A tryptophan on a helix of the target, a flavin reductase-like domain-containing protein from Streptomyces, marks one side of a binding site that stretches across neighboring loops and strands. The binder is a helical minibinder of 69 residues. Every structure and binding effect described here is computed, and none has been measured.

Target sequence: MTAPPDTARQQAPPADVYRAAMAQVPSCVSVVTTNTPVGPVGVTVSALLSLSLSPPALVVSLTSSGQTLPWIRRSGAFGVSVLGWEQRHLVERFATGPPQRRFDGVSHAFHLGQPLLASAPVRIVCALEAAREEWDHTLLTGRVLWCGHRPEAAGLLLHGRGRHPVPHHAAG

Starting binder: MKKLTKKELKIIKEFIELFKKQVEETKKEGTDPETVKRHVEAFKEYQRRKLKGYSEEDQEKVKKLLDKL

This is the structural model for those sequences.
């Protein structure tokens, strides 16, 4: 048992090592949305944390440089649509697709004025409580104003480099 | 103290008008009145908080617009 080399103690792991490790953590994927005077906007996020039950509150993490965040800051509200298996094609659409075309042909409805993707297994409307910038991301704390779920929908799981269905009824 | 630009004020007015339409549609859909009330108060409080640090004149302009909600 010897002290590790000074360079190992002073440096973060390489980014690709960290990315590979985090890919082994199973996760959901969501689209965070808001309305604007010229139409809805939205972005794919992989970070969703249930923060509190009293009051009901959550956290999502958005890339700070994206176009959806400034609109959320202006509106003070946002939607969260947790994607199901049948919506797995929307992951890239809202991550890297042209922002002005993300909602083209994508079924959505408004609840409390916020756009939510139709058929998503979990849909949530939040008032924006706080936005905190951390390095290349911004954490949004949302107070839940409304939530709904579809228990029959198959879930979408990200694990490794793949997407996997989570059957609602198969084992249970 | 910061001062609202004409562009910033225009954007604020646009969001307030969008919110008014959203509230009316929410009411037409039969949403529980207490949920509508909490939604309106959350919006007003958030919009006022954004203006901390701006001139009192600018804060009052926006407060008058919000009071119509």
């Amino acid at each position: 048992m010897t002290a590790p080399p000074d360079t190992a103690r002073q440096q973060a792991p390489p980014a690709d090592v960290y990315r590979a490790a985090m890919a082994q953590v199973p996760s959901c994927v969501s689209v965070v949305t808001t309305n604007t005077p010229v139409g809805p906007v939205g972005v794919t996020v992989s970070a969703l944390l249930s923060l509190s039950l009293s009051p009901p509150a959550l956290v999502v993490s958005l890339t700070s440089s994206g176009q959806t965040l400034p609109w959320i800051r202006r509106s003070g509200a946002f939607g969260v649509s947790v994607l199901g298996w049948e919506q797995r094609h929307l992951v890239e659409r809202f991550a890297t697709g042209p922002p002005q075309r993300r909602f083209d042909g994508v079924s959505h409805a408004f609840h409390l004025g916020q756009p939510l993707l139709a058929s998503a297994p979990v849909r949530i409307v939040c008032a924006l409580e706080a936005a905190r910038e951390e390095w290349d991301h911004t954490l949004l704390t949302g107070r839940v104003l409304w939530c709904g779920h579809r228990p029959e929908a198959a879930g979408l799981l990200l694990h490794g480099r793949g997407r996997h269905p989570v059957p609602h009824h198969a084992a249970g | 103290m910061k001062k609202l630009t004409k562009k910033e004020l225009k954007i604020i007015k646009e969001f307030i008008e969008l919110f008014k339409k959203q509230v009316e549609e929410t009411k037409k859909e039969g949403t529980d009145p207490e949920t509508v009330k909490r939604h309106v108060e959350a919006f007003k409080e958030y919009q006022r908080r954004k203006l901390k640090g701006y001139s009192e004149e600018d804060q009052e302009k926006v407060k008058k617009l919000l009071d119509k909600l």

On the binder's first helix, F15 lies against that tryptophan, W71, while L18 rests on the target's N35, T36 and P37. The second helix runs from the target's L112 to its R73, R74 and E129, making hydrogen bonds to the backbone. Each mutant is compared with the parent sequence, meaning the best design so far, and mutations always refer to the binder.

The first mutant, L18V, is predicted to bind far worse. Leucine covers the target's N35, T36 and P37, whereas with valine the binder has no reliable placement. Valine is shorter and less suited to a helix, so it may fail to reach or support this patch.

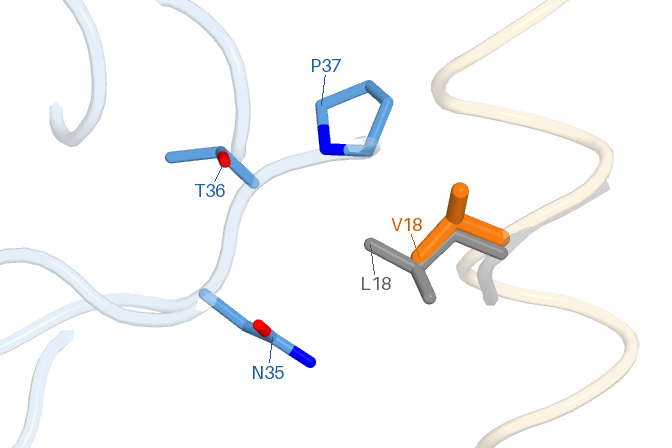
L18V beside the target's N35, T36 and P37, with the old side chain in gray, the new one in orange and target residues in blue. The close-ups each come from a single predicted structure, whose polar contacts are dashed; only those that persist from model to model count as bonds in the text.

With F15P and Y46F together, predicted affinity falls. The F15 ring touches the target's T36, P37, W71, R74 and S75, but proline keeps only R74 and may also distort the first helix. On the second helix, F46 still lies against the target's R73, G76 and L128 but lacks the tyrosine's hydrogen bond to the R73 backbone. Either loss could be responsible.

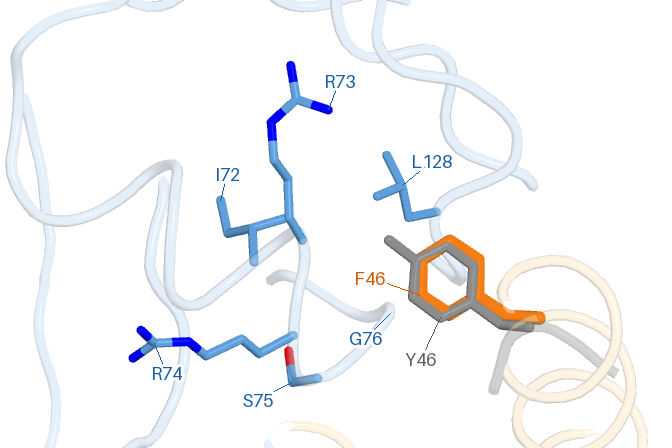
Y46F with the target's R73, S75, G76 and L128.

Pairing F43L with Y46F also lowers predicted affinity. Position 43 only grazes the target's S75 with either side chain. F46 preserves the ring's packing but again loses the bond to the target's R73, and the binder's K50 lets go of the R74 backbone. This suggests that the tyrosine hydroxyl is useful, although neither mutant tests it alone.

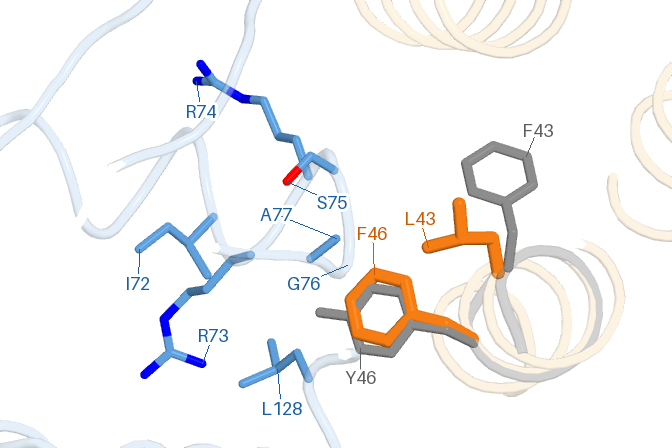
Y46F and F43L near the target's R73, R74, S75, G76 and L128.

The mutant carrying L18Y and K50Y is predicted to bind much worse. No dependable complex emerges to replace the leucine's packing on the target's N35 to P37 and the lysine's bond to R74. A bulky ring may fit poorly at 18, but the two effects cannot be separated.

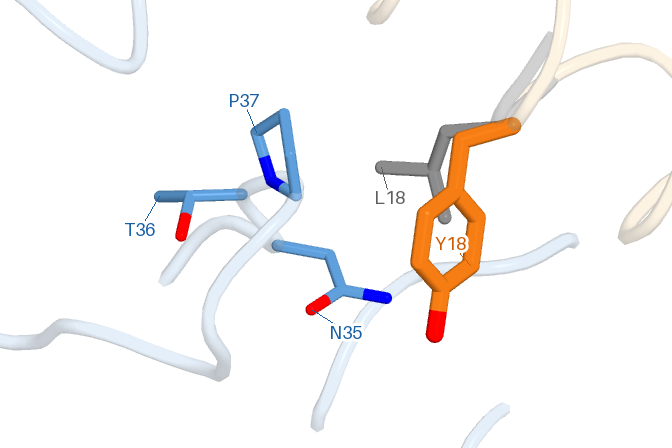
L18Y, laid onto the parent's pose, beside the target's N35, T36 and P37.

For E29Q, predicted affinity rises. The glutamate, on the first helix, has no lasting contact, whereas glutamine hydrogen-bonds to the backbone of the target's F110, and the binder's T26 now packs on the target's L112. An amide can donate a hydrogen bond to a backbone carbonyl and a charged carboxylate cannot, which plausibly explains the gain. This mutant becomes the parent sequence.

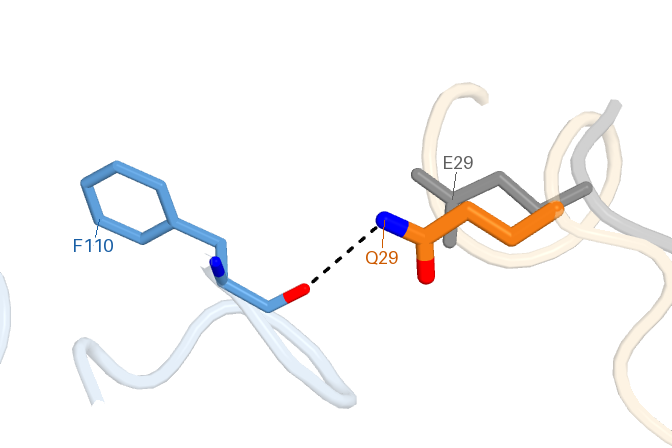
E29Q and the target's F110.

R49H is predicted to bind worse. Arginine reaches from the second helix to the backbone of the target's E129, while histidine finds no stable partner. The shorter side chain probably cannot span the gap.

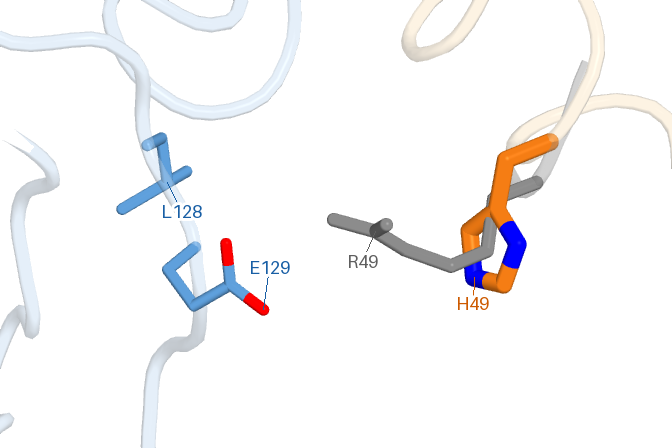
R49H near the target's L128 and E129.

Predicted affinity falls when Q22M is combined with E34K. Methionine packs on the target's N35 and G113 but gives up the glutamine's hydrogen bond to the G113 backbone, and the binder's T26 comes away from L112. Position 34 has no steady contact in either form, so the lost bond is the likelier cause.

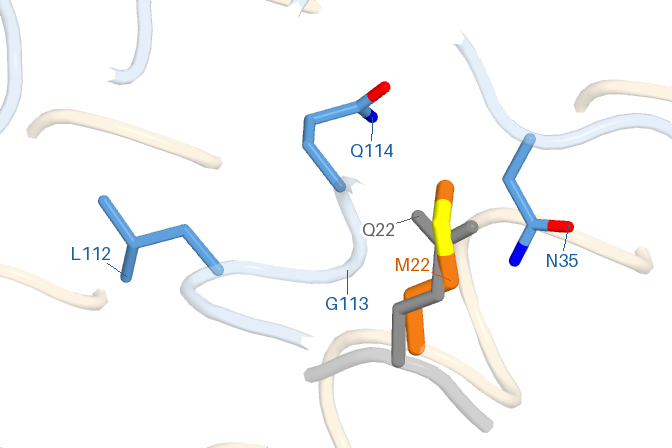
Q22M among the target's N35, L112, G113 and Q114.

E14K with L18E gives a mutant predicted to bind worse. Both positions lose hold of the target's loop around P37, and the binder's F15 loses the target's T36, P37 and W71. New salt bridges, from the binder's E45 and R49 to the target's R143 and E129 respectively, do not make up the difference. A charged glutamate is probably a poor substitute for leucine's nonpolar surface.

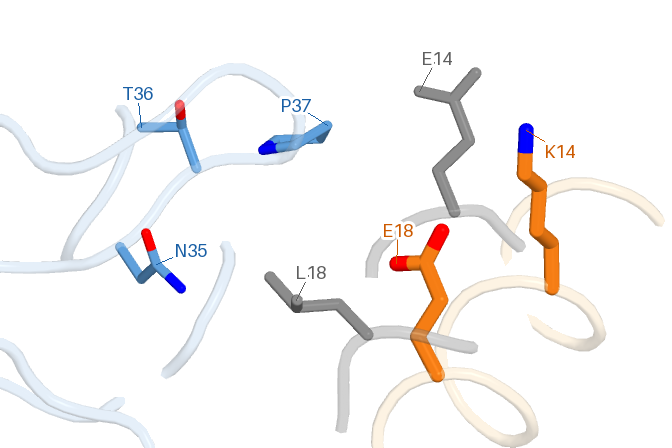
L18E and E14K by the target's N35, T36 and P37.

With R49Y, predicted affinity falls sharply. The parent's arginine bonds to the backbone of the target's E129, but the mutant cannot be placed with confidence. As with histidine, a ring seems unable to stand in for a long, flexible, positively charged side chain.

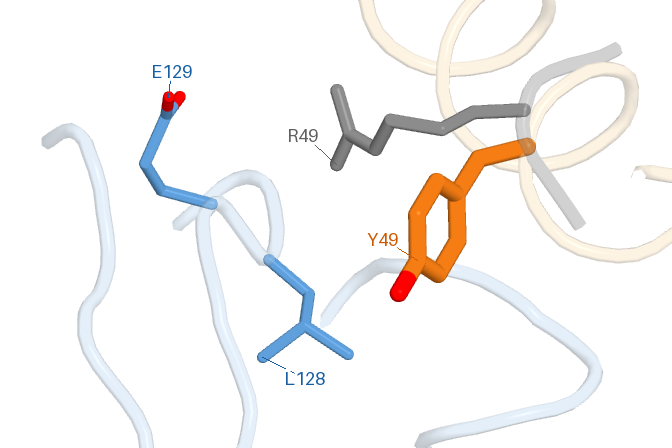
R49Y, laid onto the parent's pose, near the target's L128 and E129.

H39I leaves predicted affinity about the same. Isoleucine, on the second helix, keeps the packing on the target's L112 but loses histidine's bond to that residue's backbone, and the binder's T26 and T35 also lose touch with L112. This hydrogen bond appears dispensable, perhaps because a nonpolar neighbor suits the leucine. The parent sequence is retained.

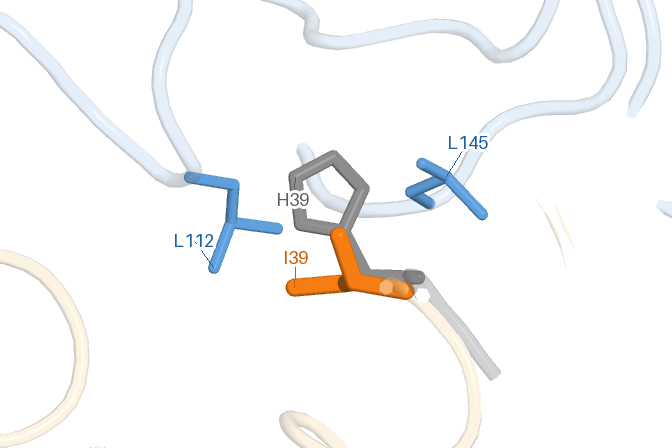
H39I with the target's L112 and L145.

The F15N and K50Y mutant is predicted to bind about as well as the parent. Asparagine keeps none of the phenylalanine's contacts around the target's W71, and Y50 packs on the target's P37 instead of bonding to R74. The binder sits in a different pose, so this says little about tolerance for these mutations in the original one. Neither is kept.

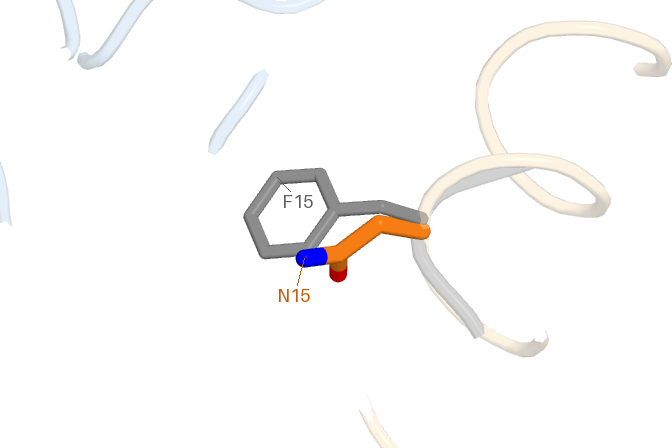
F15N, with the old binder laid onto the new pose and no target residue close enough to draw.

F19R together with T26S is predicted to bind better. On the first helix, F19 has no steady target contact, whereas arginine hydrogen-bonds to the backbone of the target's S75. Serine only brushes the target's L112 and G113, where threonine packs on L112, and the binder's K50 loses its bond to R74. The arginine's new bond is the most plausible source of the gain, though it is not tested alone. Both mutations join E29Q in the parent sequence.

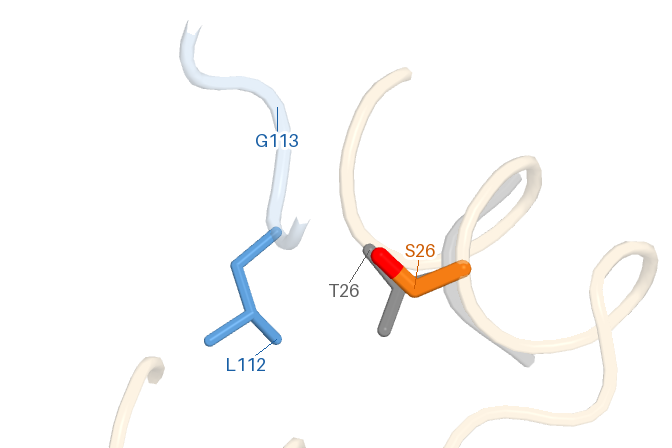
T26S next to the target's L112 and G113.

E34K on its own makes little difference to predicted affinity. Neither side chain engages the target from this spot on the second helix, which supports the inference that Q22M caused the earlier loss. The mutation is not carried forward.

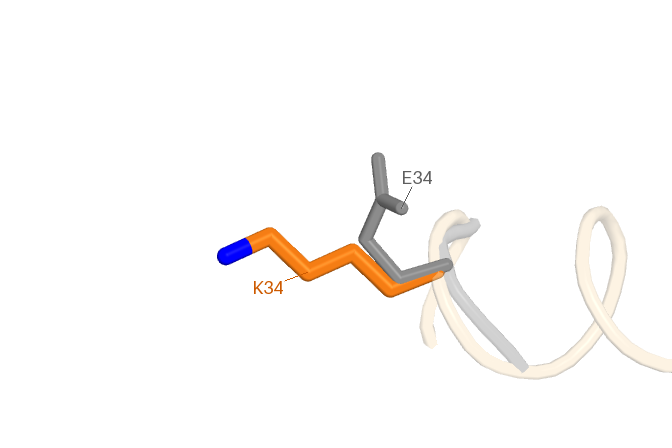
E34K, with no target residue near enough to be shown.

With T31I and Y46Q, predicted affinity holds roughly level. In the binder's loop, isoleucine packs on the target's H111 and L112, where threonine only skims L112. Q46 gives up the tyrosine's contacts with the target's R73 but bonds to the backbone of G76 and L128. Glutamine may thus offer a polar link that phenylalanine cannot, or the isoleucine may be offsetting a loss. The parent sequence stays.

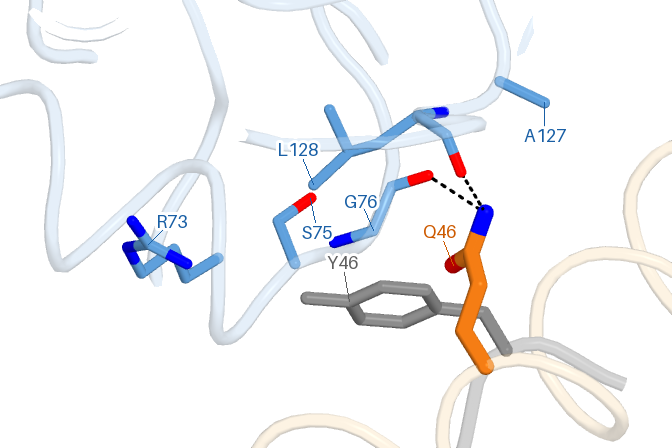
Y46Q among the target's R73, S75, G76, A127 and L128.

The combination of F15G and L18F is predicted to bind far worse. In the parent, these positions together cover the target's N35 to P37 and the area around W71, while the mutant has no trustworthy pose. Glycine removes the packing side chain and tends to loosen a helix, and a larger ring at 18 does not rescue it.

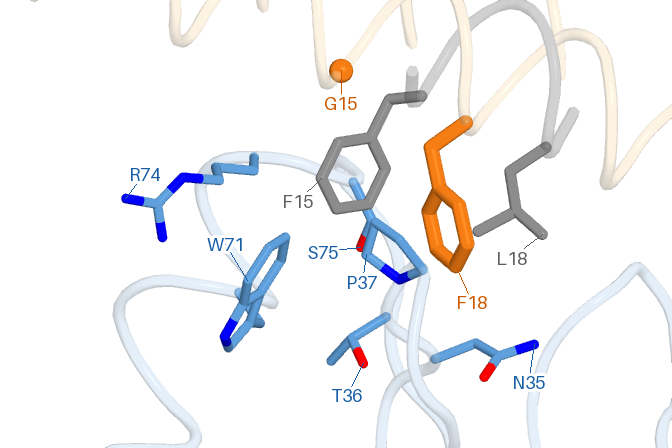
L18F and F15G with the target's N35, T36, P37, W71, R74 and S75.

Predicted affinity falls steeply for F15A with R19Y. Alanine retains only a faint touch on the target's R74, tyrosine loses the arginine's bond to S75, and the binder's L18 slips off the target's N35. Alanine favors helices, so lost contacts are a likelier explanation than a disrupted helix, though both mutations may contribute.

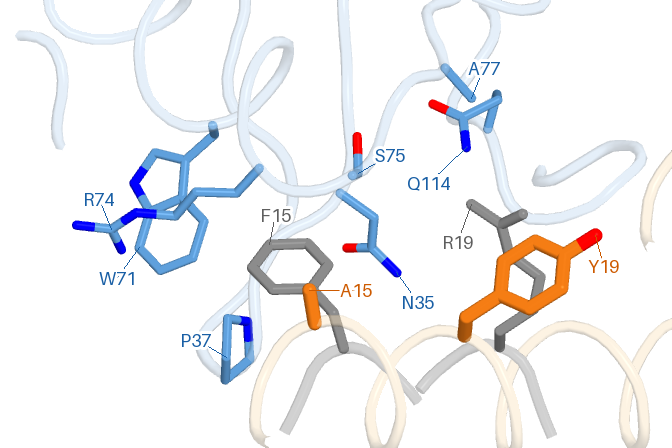
F15A and R19Y near the target's N35, P37, W71, R74 and S75.

The mutant with L18S and Q47W is predicted to bind much worse. The parent's L18 packs on the target's N35 to P37 and its Q47 bonds to the R74 backbone, but the mutant yields no convincing complex. Serine is probably too small and polar for the first role, and tryptophan may be too bulky for the second.

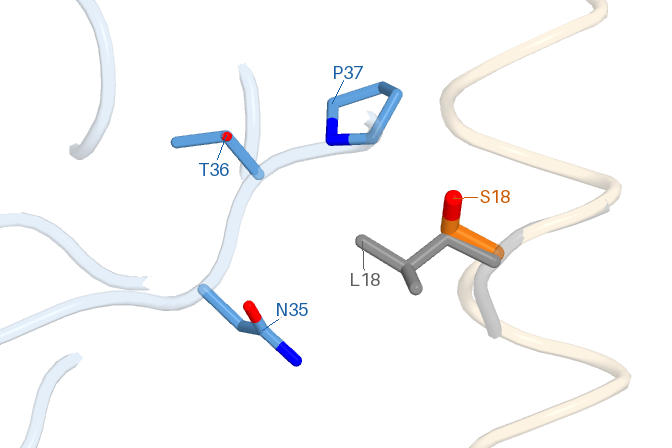
L18S, laid onto the parent's pose, beside the target's N35, T36 and P37.

T35I with H39F raises predicted affinity. On the second helix, I35 packs on the target's L112 as threonine does, and F39 lies against L112 and L145 as histidine does, though without the backbone hydrogen bond. The partners are unchanged, so the gain may come from setting more hydrophobic side chains against these leucines. Neither mutation can be credited alone, and both are kept.

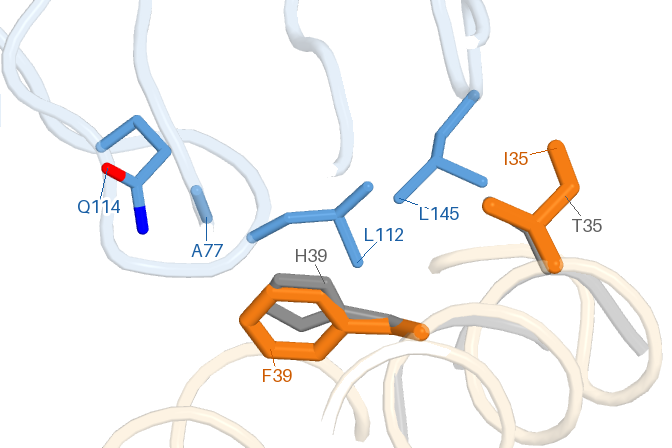
H39F and T35I with the target's A77, L112, Q114 and L145.

The best design overall carries F19R, T26S, E29Q, T35I and H39F. It is predicted to bind far better than the starting binder, and its interface is modelled with confidence.

Final binder: MKKLTKKELKIIKEFIELRKKQVEESKKQGTDPEIVKRFVEAFKEYQRRKLKGYSEEDQEKVKKLLDKL

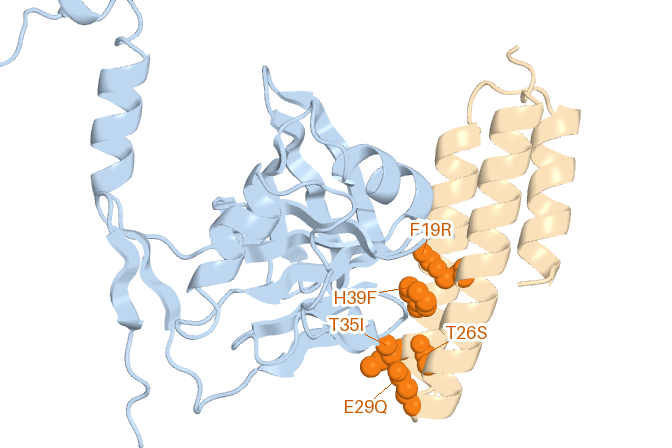
The whole final complex, with the target in pale blue, the binder in pale orange and side chains that differ from the start as orange spheres.

Against this target, the predictions favor two nonpolar patches supported by hydrogen bonds to exposed backbone. At the first patch, the binder's F15 supplies a broad ring against the target's T36, P37, W71, R74 and S75, and L18 supplies a medium-sized aliphatic side chain against N35 and T36. Every mutant that replaces L18 is predicted to bind worse, and F15 is replaced without a predicted loss only in a different pose. At the second patch, the binder's I35 and F39 together provide hydrophobic cover for the target's L112 and L145.

Around these patches, the predictions favor polar side chains long enough to reach the target's backbone: the binder's R19 to S75, Q22 to G113, Q29 to F110, Y46 to R73 and R49 to E129. The binder's Q47 and K50 also bond to the backbone at the target's R74 and R73, though their individual value is less clear, and position 34 seems indifferent to charge reversal. The predictions argue against shrinking, enlarging or charging position 18, removing the ring at 15, using glutamate at 29 or placing a ring at 49. More tentatively, they also disfavor side chains at 22 and 46 that cannot hydrogen-bond to the target's backbone.